Student: The target is an outer membrane beta-barrel protein from Tunicatimonas: MKKLLFTICTLIVIHTASHAQLSVGVSGAPVFPMGNFANISDMGYGFGIEGKYQVSPNVLAGVSFQRFSFSASPFGLNIPGFDFSLTPIAASLAFTPMTDGIKPYVGIKGGAYNMKINSFIDISRTYFGFAPTAGILIPINKNIDLHANAEYHTIFMNESLPFTEVQFKENITLVPINIGLSFKIGQ

The starting binder is: DYNMDVKLEKVGKNKYIVYVTLTDDDGKEIVYDYFLYVFDDDTDEDIFKYAMKYSFLISMPIIARQ

This is the structural model for those sequences.
């Protein structure tokens, strides 16, 4: 079973690479808190990696891993040694009207956001969220695109605290401005 | 910025009231409380950690809305 799954996955990767339908991107970003979240956080920093597959000439699908880190500034609470981060793992879908050259696009991503708070206590929670996106791919050469985008993340902080009567909801909103490179595989 | 003060009051065998006071730099206070239920084998350290964790999570949206 395990060897068969590995063989199938390997053949899919080889086939995709030969047709230059797969790309891998890396990016960095300032991250701007929005809405109520802006009242308790300063600007953060993010990075990400994304795998993208050309589903059709105008459509890209992908998966991404990002990490948004917010400075040691107080998270609205005066707690020593405070660190706050969000780690999204998301699926993405993007549409571009262009098939060659500079490709503006719009899209959406959605997935799981791991919130981690490290202080004198450690908190780790996972929430669902989504992000409309808009961006641009600028060819540098046949294998590399310059990538710039903005993503409007909405994270549904839905809590039901076990062994209490407490339930609450609060949306976390933030905008990374991602700038990076995308590398086409098999070209 | 806010300071968070957390106090525990045992009100039953496995039941506590958690009192939370949030104080801003100007001395303005926001006060709330909630029940916390625990297991027989939870230590005092465990109970305090639960209270701090939950109070932090509840306080974030409260502070954000200010």
């Amino acid at each position: 079973m395990k060897k068969l799954l590995f063989t199938i996955c390997t053949l899919i990767v080889i086939h995709t690479a030969s047709h230059a339908q797969l790309s891998v991107g890396v990016s960095g970003a300032p991250v701007f808190p929005m809405g109520n979240f802006a009242n308790i956080s300063d600007m953060g920093y993010g990075f990400g990696i994304e795998g993208k597959y050309q589903v059709s000439p105008n459509v890209l699908a992908g998966v991404s891993f990002q990490r948004f880190s917010f400075s040691a500034s107080p998270f609205g609470l005066n707690i020593p040694g405070f660190d706050f981060s969000l780690t999204p793992i998301a699926a993405s879908l993007a549409f571009t009207p262009m098939t060659d050259g500079i490709k503006p696009y719009v899209g959406i991503k959605g997935g799981a956001y791991n919130m981690k708070i490290n202080s004198f206590i450690d908190i780790s929670r996972t929430y669902f969220g989504f992000a409309p996106t808009a961006g641009i791919l600028i060819p540098i050469n046949k294998n590399i695109d310059l990538h710039a985008n903005a993503e409007y993340h909405t994270i549904f902080m839905n809590e039901s605290l076990p062994f209490t009567e407490v339930q609450f909801k609060e949306n976390i909103t933030l905008v990374p401005i991602n700038i990076g490179l995308s590398f086409k595989i098999g070209q | 910025d806010y300071n968070m003060d957390v106090k525990l009051e045992k009100v039953g065998k496995n039941k506590y009231i958690v009192y939370v006071t949030l104080t801003d730099d100007d001395g303005k206070e926001i006060v709330y409380d909630y029940f916390l239920y625990v297991f027989d084998d939870d230590t005092d350290e465990d109970i305090f950690k639960y209270a701090m964790k939950y109070s932090f999570l509840i306080s974030m949206p409260i502070i954000a809305r200010q």

Tutor: Every structure and outcome here is computed, with no experimental check.

Student: Does the binder substitution Asp1→Gly send predicted binding up, down or nowhere?

Tutor: It stays flat, so we keep the starting design. Asp1, in a loop, rests against the target's Pro74, while glycine only grazes its Gly76. That packing seems dispensable.

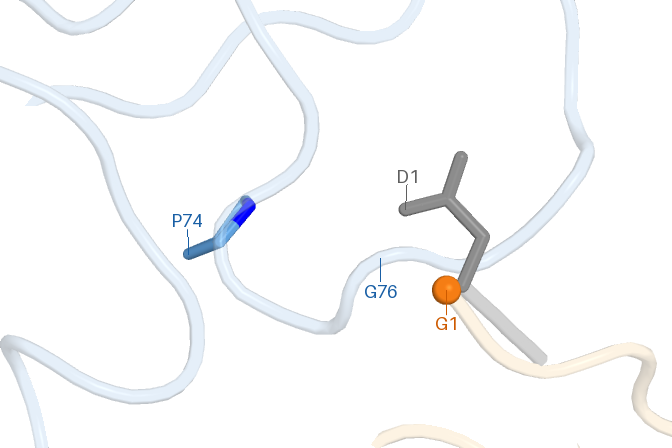
Asp1→Gly near target Pro74 and Gly76, with the old side chain gray, the new orange and target residues blue. Each close-up shows one of several predicted models, with close polar atoms joined by dashes; the description keeps to bonds found in a majority of the models.

Student: A colleague asks how Lys53→Gln compares. Your opinion?

Tutor: Predicted binding is comparable, so Lys53 stays. This helix residue lies near the target's Arg125, another positive charge. Glutamine removes that pairing, still touches target Ile123 and hydrogen-bonds to the backbone of target Asp122, without evident benefit.

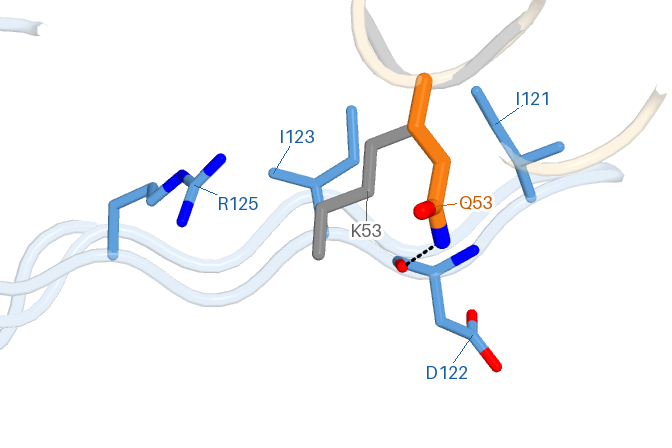
Lys53→Gln with target Asp122, Ile123 and Arg125.

Student: Is Phe35→His/Pro61→Val a weaker or stronger partner?

Tutor: Stronger, the predictions say, making it the best design so far. His35, on the third strand, keeps contact with target Glu165 and adds a backbone hydrogen bond. Val61 meets target Phe168 and Glu170 as proline did, and may suit the helix better. This step cannot separate their contributions.

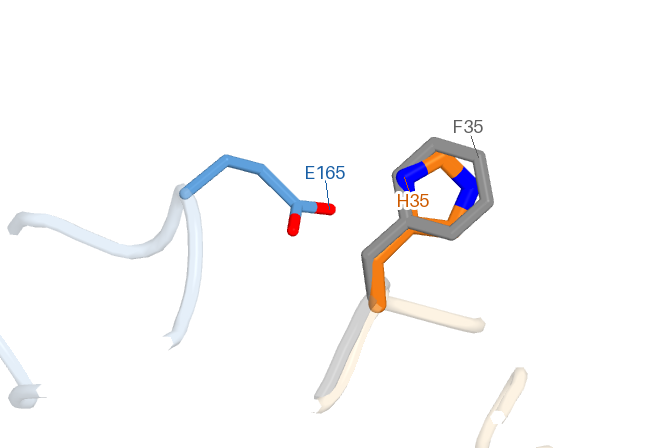
Phe35→His beside target Glu165.

Student: How would you rate Arg65→Tyr for affinity?

Tutor: Strongly negative in the predictions, so it is dropped. Arg65, on the helix, forms a salt bridge with target Glu170 and hydrogen-bonds to the backbone of target Lys169. With tyrosine, no reliable binding arrangement emerges, perhaps because a neutral ring cannot replace those interactions.

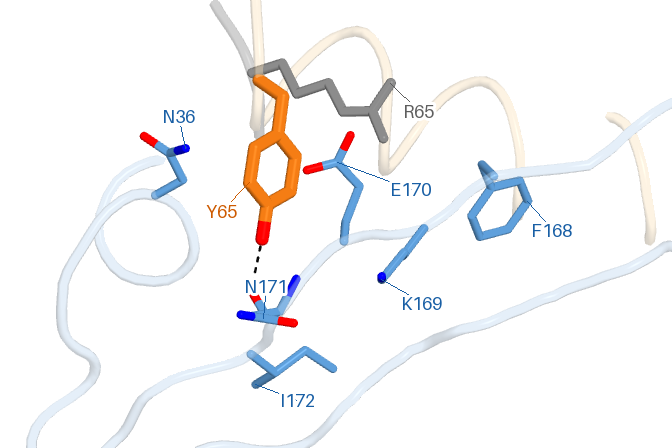
Arg65→Tyr near target Lys169 and Glu170.

Student: What does Asp1→Gly do to affinity in the best design so far?

Tutor: It raises predicted affinity this time and is kept. Both residues merely brush target Gly76, so the contacts don't explain it.

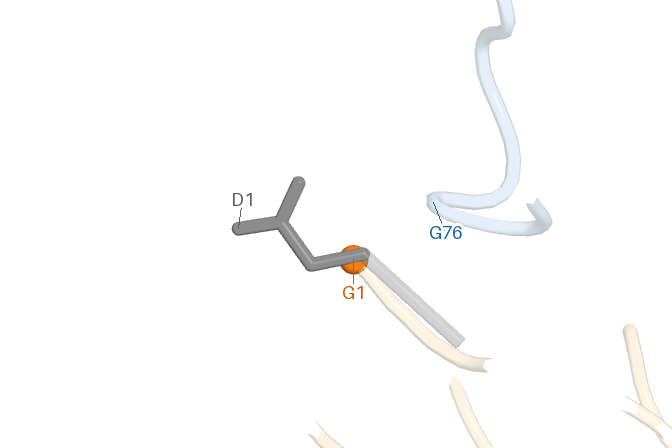
Asp1→Gly beside target Gly76.

Student: Sum up the consequence of Tyr34→Trp/Leu57→Val.

Tutor: Reduced predicted binding, so neither is kept. On the strand, tryptophan covers target Thr164 and Val166 just as tyrosine does. On the helix, position 57 trades target Ile123 for Phe168, and the binder's His35 loses a hydrogen bond to target Glu165. Either substitution could be responsible.

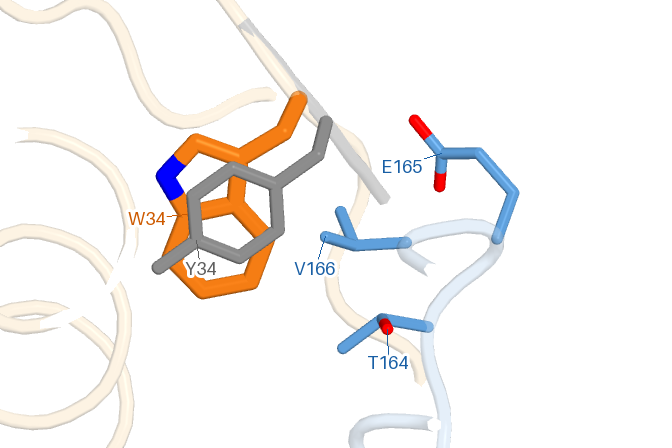
Tyr34→Trp with target Thr164, Glu165 and Val166.

Student: Up, down or flat for Phe56→Met?

Tutor: Predicted binding goes up, and we carry it forward. Phe56 sits on the helix against the target's Leu77, Ile79, Phe82, Ile117 and Ile123. Methionine touches its Ile79 and Phe120, while the binder's Gly1 gains a backbone hydrogen bond to target Pro74 and Ser59 reaches target Leu77. A flexible side chain may let the surfaces settle together better.

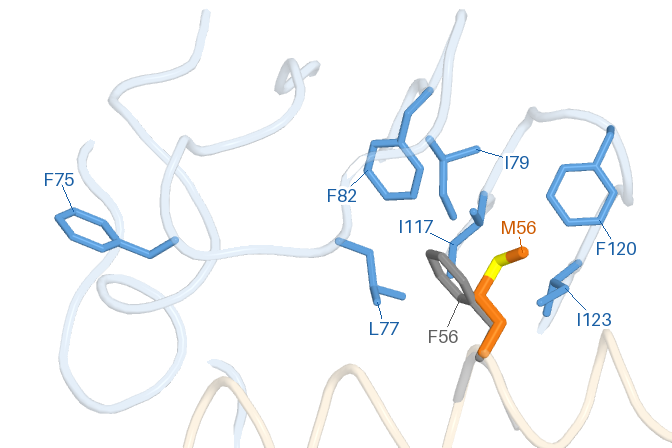
Phe56→Met among target Leu77, Ile79, Phe82, Ile117, Phe120 and Ile123.

Student: My colleague wants your view on His35→Phe.

Tutor: It is predicted to bind more poorly, so histidine stays. Both residues pack against target Glu165 and form a backbone hydrogen bond, but histidine now also bonds through its side chain. Phenylalanine's ring has no donor to offer the carboxylate, which probably explains the loss.

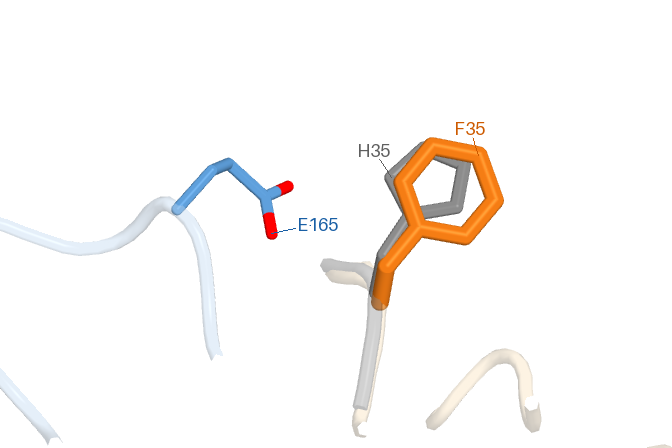
His35→Phe next to target Glu165.

Student: Does Met52→Phe/Lys53→Glu make a stronger or weaker partner?

Tutor: Stronger, as modelled, and both are kept. On the helix, Phe52 retains methionine's contact with target Ile121 but loses Phe120. Glu53 still touches target Ile123 and forms a salt bridge with Arg125. Since glutamine made no difference earlier, attraction may matter more than removing repulsion, though Phe52 could also contribute.

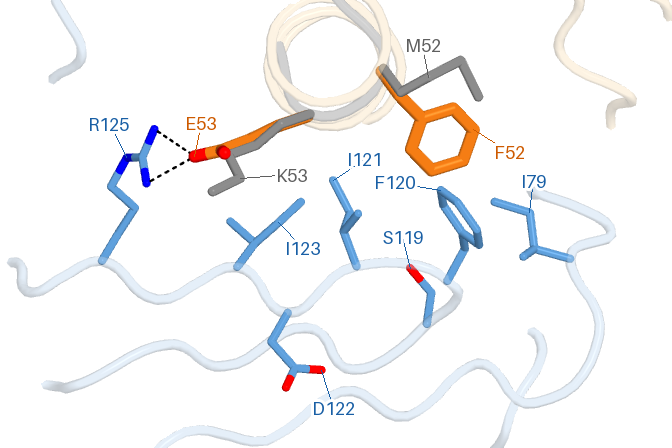
Met52→Phe/Lys53→Glu near target Phe120, Ile121, Ile123 and Arg125.

Student: Is Val61→Tyr positive, negative or null?

Tutor: Negative for predicted affinity, so valine remains. Tyrosine keeps target Phe168 and Glu170 but loses Met157, which valine now reaches. The binder's Arg65 also loses its bond to target Lys169, suggesting that the large ring disturbs this end of the helix.

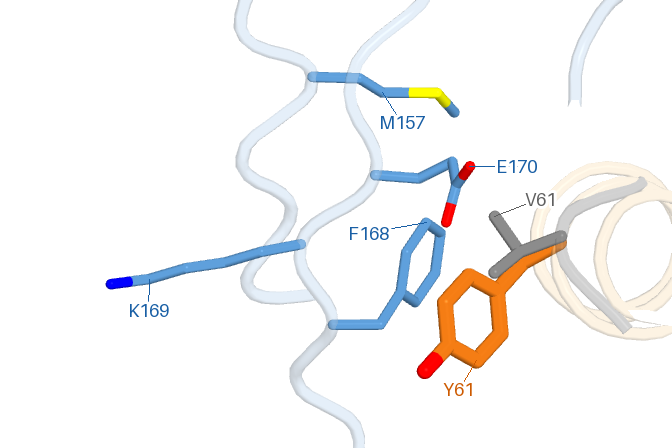
Val61→Tyr with target Met157, Phe168 and Glu170.

Student: How does affinity respond to Tyr37→Gln/Met60→Ser?

Tutor: It falls in the predictions, and the pair is discarded. Gln37 preserves the strand's backbone hydrogen bond with target Phe163 but lacks tyrosine's packing there. On the helix, Ser60 keeps target Phe75 but loses Met157. Both give up hydrophobic contact, and either might account for the drop.

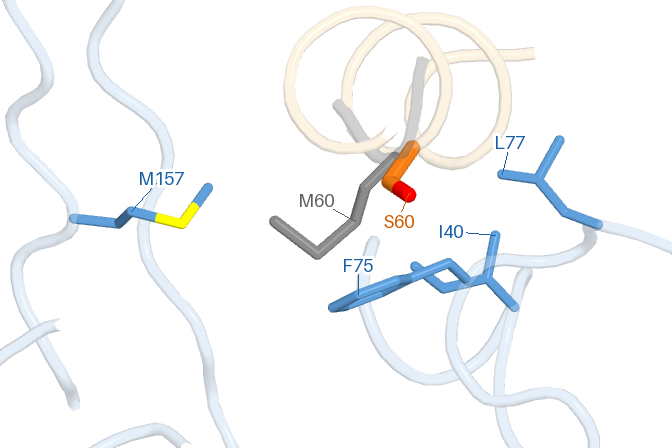
Met60→Ser near target Phe75 and Met157.

Student: What is the consequence of Leu36→Glu?

Tutor: Greatly reduced predicted binding, so leucine stays. Leu36 only skims target Phe163 and Thr164, yet the variant has no dependable placement on the target. Lost contacts hardly explain that. Possibly a charge here upsets the binder's own packing around the strand.

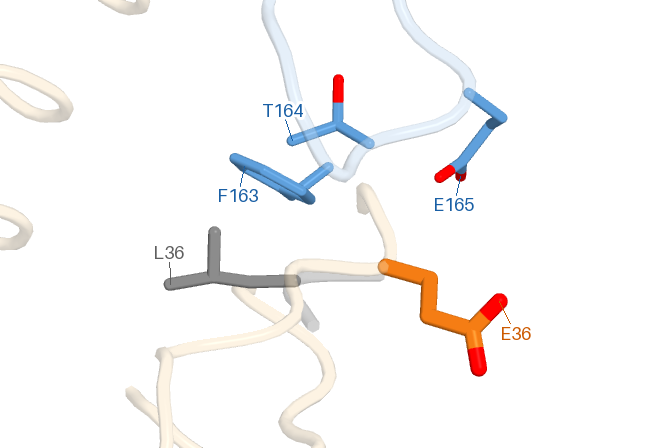
Leu36→Glu, overlaid on the earlier design's pose, near target Phe163, Thr164 and Glu165.

Student: Which way does His35→Phe/Glu53→Lys move binding?

Tutor: Sharply down, by prediction, so neither is adopted. Position 35 loses its side-chain hydrogen bond to target Glu165, and position 53 its salt bridge with target Arg125. The drop exceeds that from His35→Phe earlier, suggesting that Glu53 matters too.

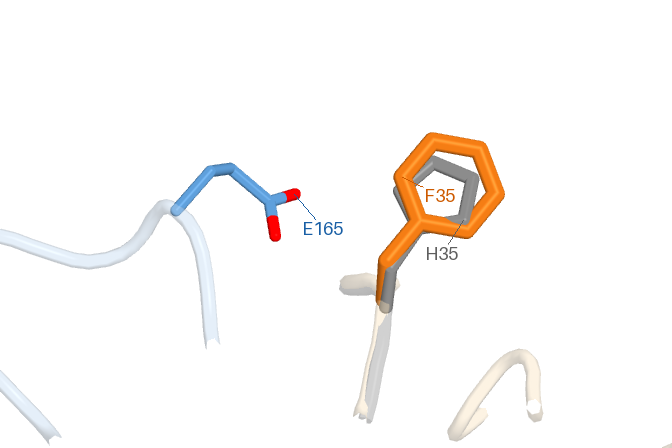
His35→Phe alongside target Glu165.

Student: And what should I tell my colleague about Arg65→Ser?

Tutor: Expect poorer binding, so arginine stays. Serine barely reaches target Asn36 and Glu170, and both the salt bridge and the bond to target Lys169 disappear. With the tyrosine result, this suggests that the site wants a long, positive side chain.

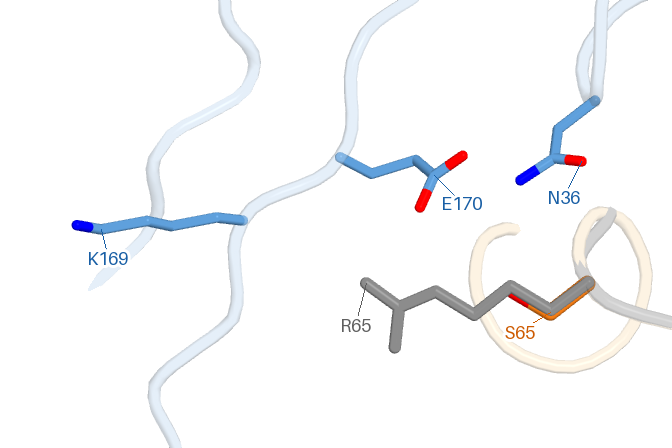
Arg65→Ser with target Asn36, Lys169 and Glu170.

Student: Is His35→Phe alone weaker or stronger in the best design so far?

Tutor: Weaker, as computed, and it is set aside. The side-chain bond to target Glu165 goes again, although the binder's Ile58 gains contact with target Phe168. The loss is milder than with Glu53→Lys included, which supports a role for the glutamate.

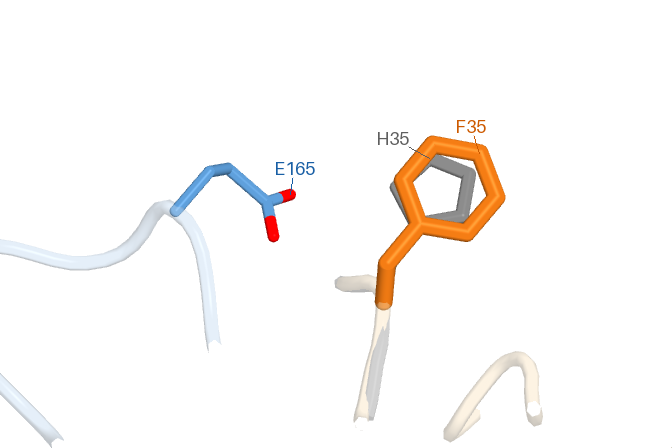
His35→Phe against target Glu165.

Student: Rate Asn3→Phe for affinity.

Tutor: Null in the predictions, so Asn3 remains. On the first strand, a hydrogen bond to target Asn78 gives way to packing against the same residue, apparently an even trade.

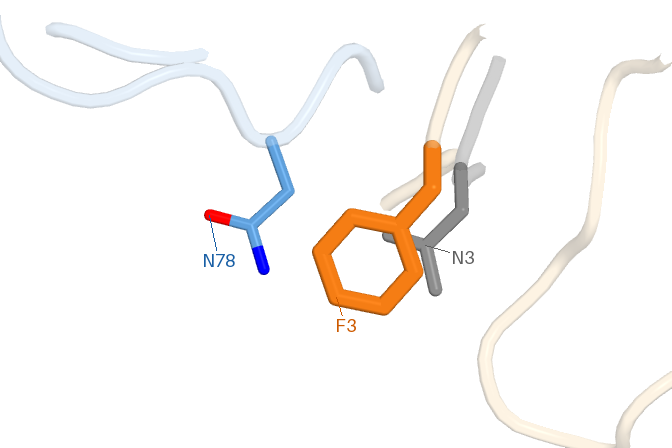
Asn3→Phe beside target Asn78.

Student: Does Leu22→Val/Lys49→Val change affinity?

Tutor: Predicted affinity stays about level, and neither is kept. Position 22, on the second strand, loses only a faint contact with target Leu77. Val49, on the helix, leans on target Ile121 as lysine does, so that contact seems to need no charge.

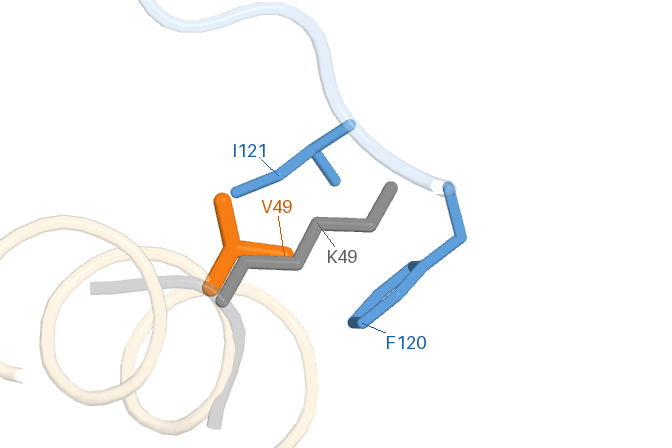
Lys49→Val near target Phe120 and Ile121.

Student: Summarise the effect of Met60→Phe/Arg65→Lys.

Tutor: Reduced predicted binding, so both are dropped. Phe60 keeps target Phe75 and Met157 and also reaches the target's Phe37, Ile40 and Ile172. Lys65 keeps the salt bridge with target Glu170 but loses the bond to Lys169. The ring may crowd the site, or lysine may be a poor stand-in for arginine's branched hydrogen-bonding tip. This step cannot tell which.

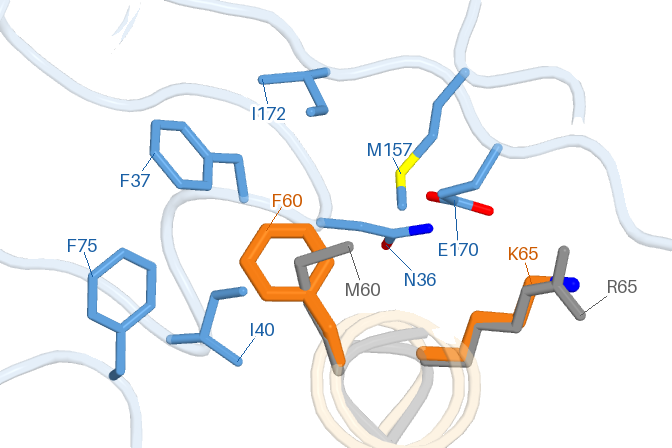
Met60→Phe/Arg65→Lys among target Phe37, Ile40, Phe75, Met157, Glu170 and Ile172.

Student: Which design comes out best overall?

Tutor: The one carrying Asp1→Gly/Phe35→His/Met52→Phe/Lys53→Glu/Phe56→Met/Pro61→Val, predicted to bind far better than the start, with a confidently modelled interface: GYNMDVKLEKVGKNKYIVYVTLTDDDGKEIVYDYHLYVFDDDTDEDIFKYAFEYSMLISMVIIARQ

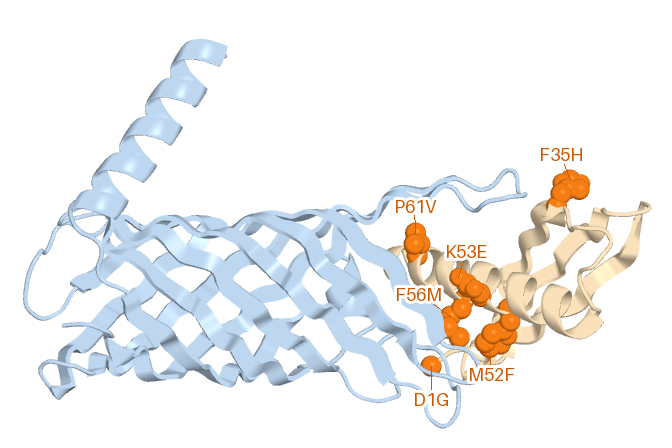
The final complex, with the target pale blue, the binder pale orange and side chains differing from the start as orange spheres.

Student: So what does this target want from a binder?

Tutor: The predictions favor a hydrophobic helix face flanked by matched charges. On that face they favor flexible methionine at 56, against target Leu77, Ile79, Phe82 and Ile123, and compact valine at 61, against target Met157 and Phe168. Met60 fits between target Phe75 and Met157, though its replacements appear only in paired substitutions. For charges, they favor glutamate at 53 facing target Arg125 and arginine at 65 facing target Glu170.

Along the strand, they favor histidine at 35, hydrogen-bonding to target Glu165, with the binder's Tyr34 and Tyr37 packing nearby. The binder's Tyr2 and Tyr54 add hydrogen bonds to the target's backbone but are never varied. Positions 3, 22 and 49 look tolerant.

The predictions argue against glutamate at 36, phenylalanine at 35, tyrosine at 61, lysine in place of Glu53, and tyrosine or serine in place of Arg65.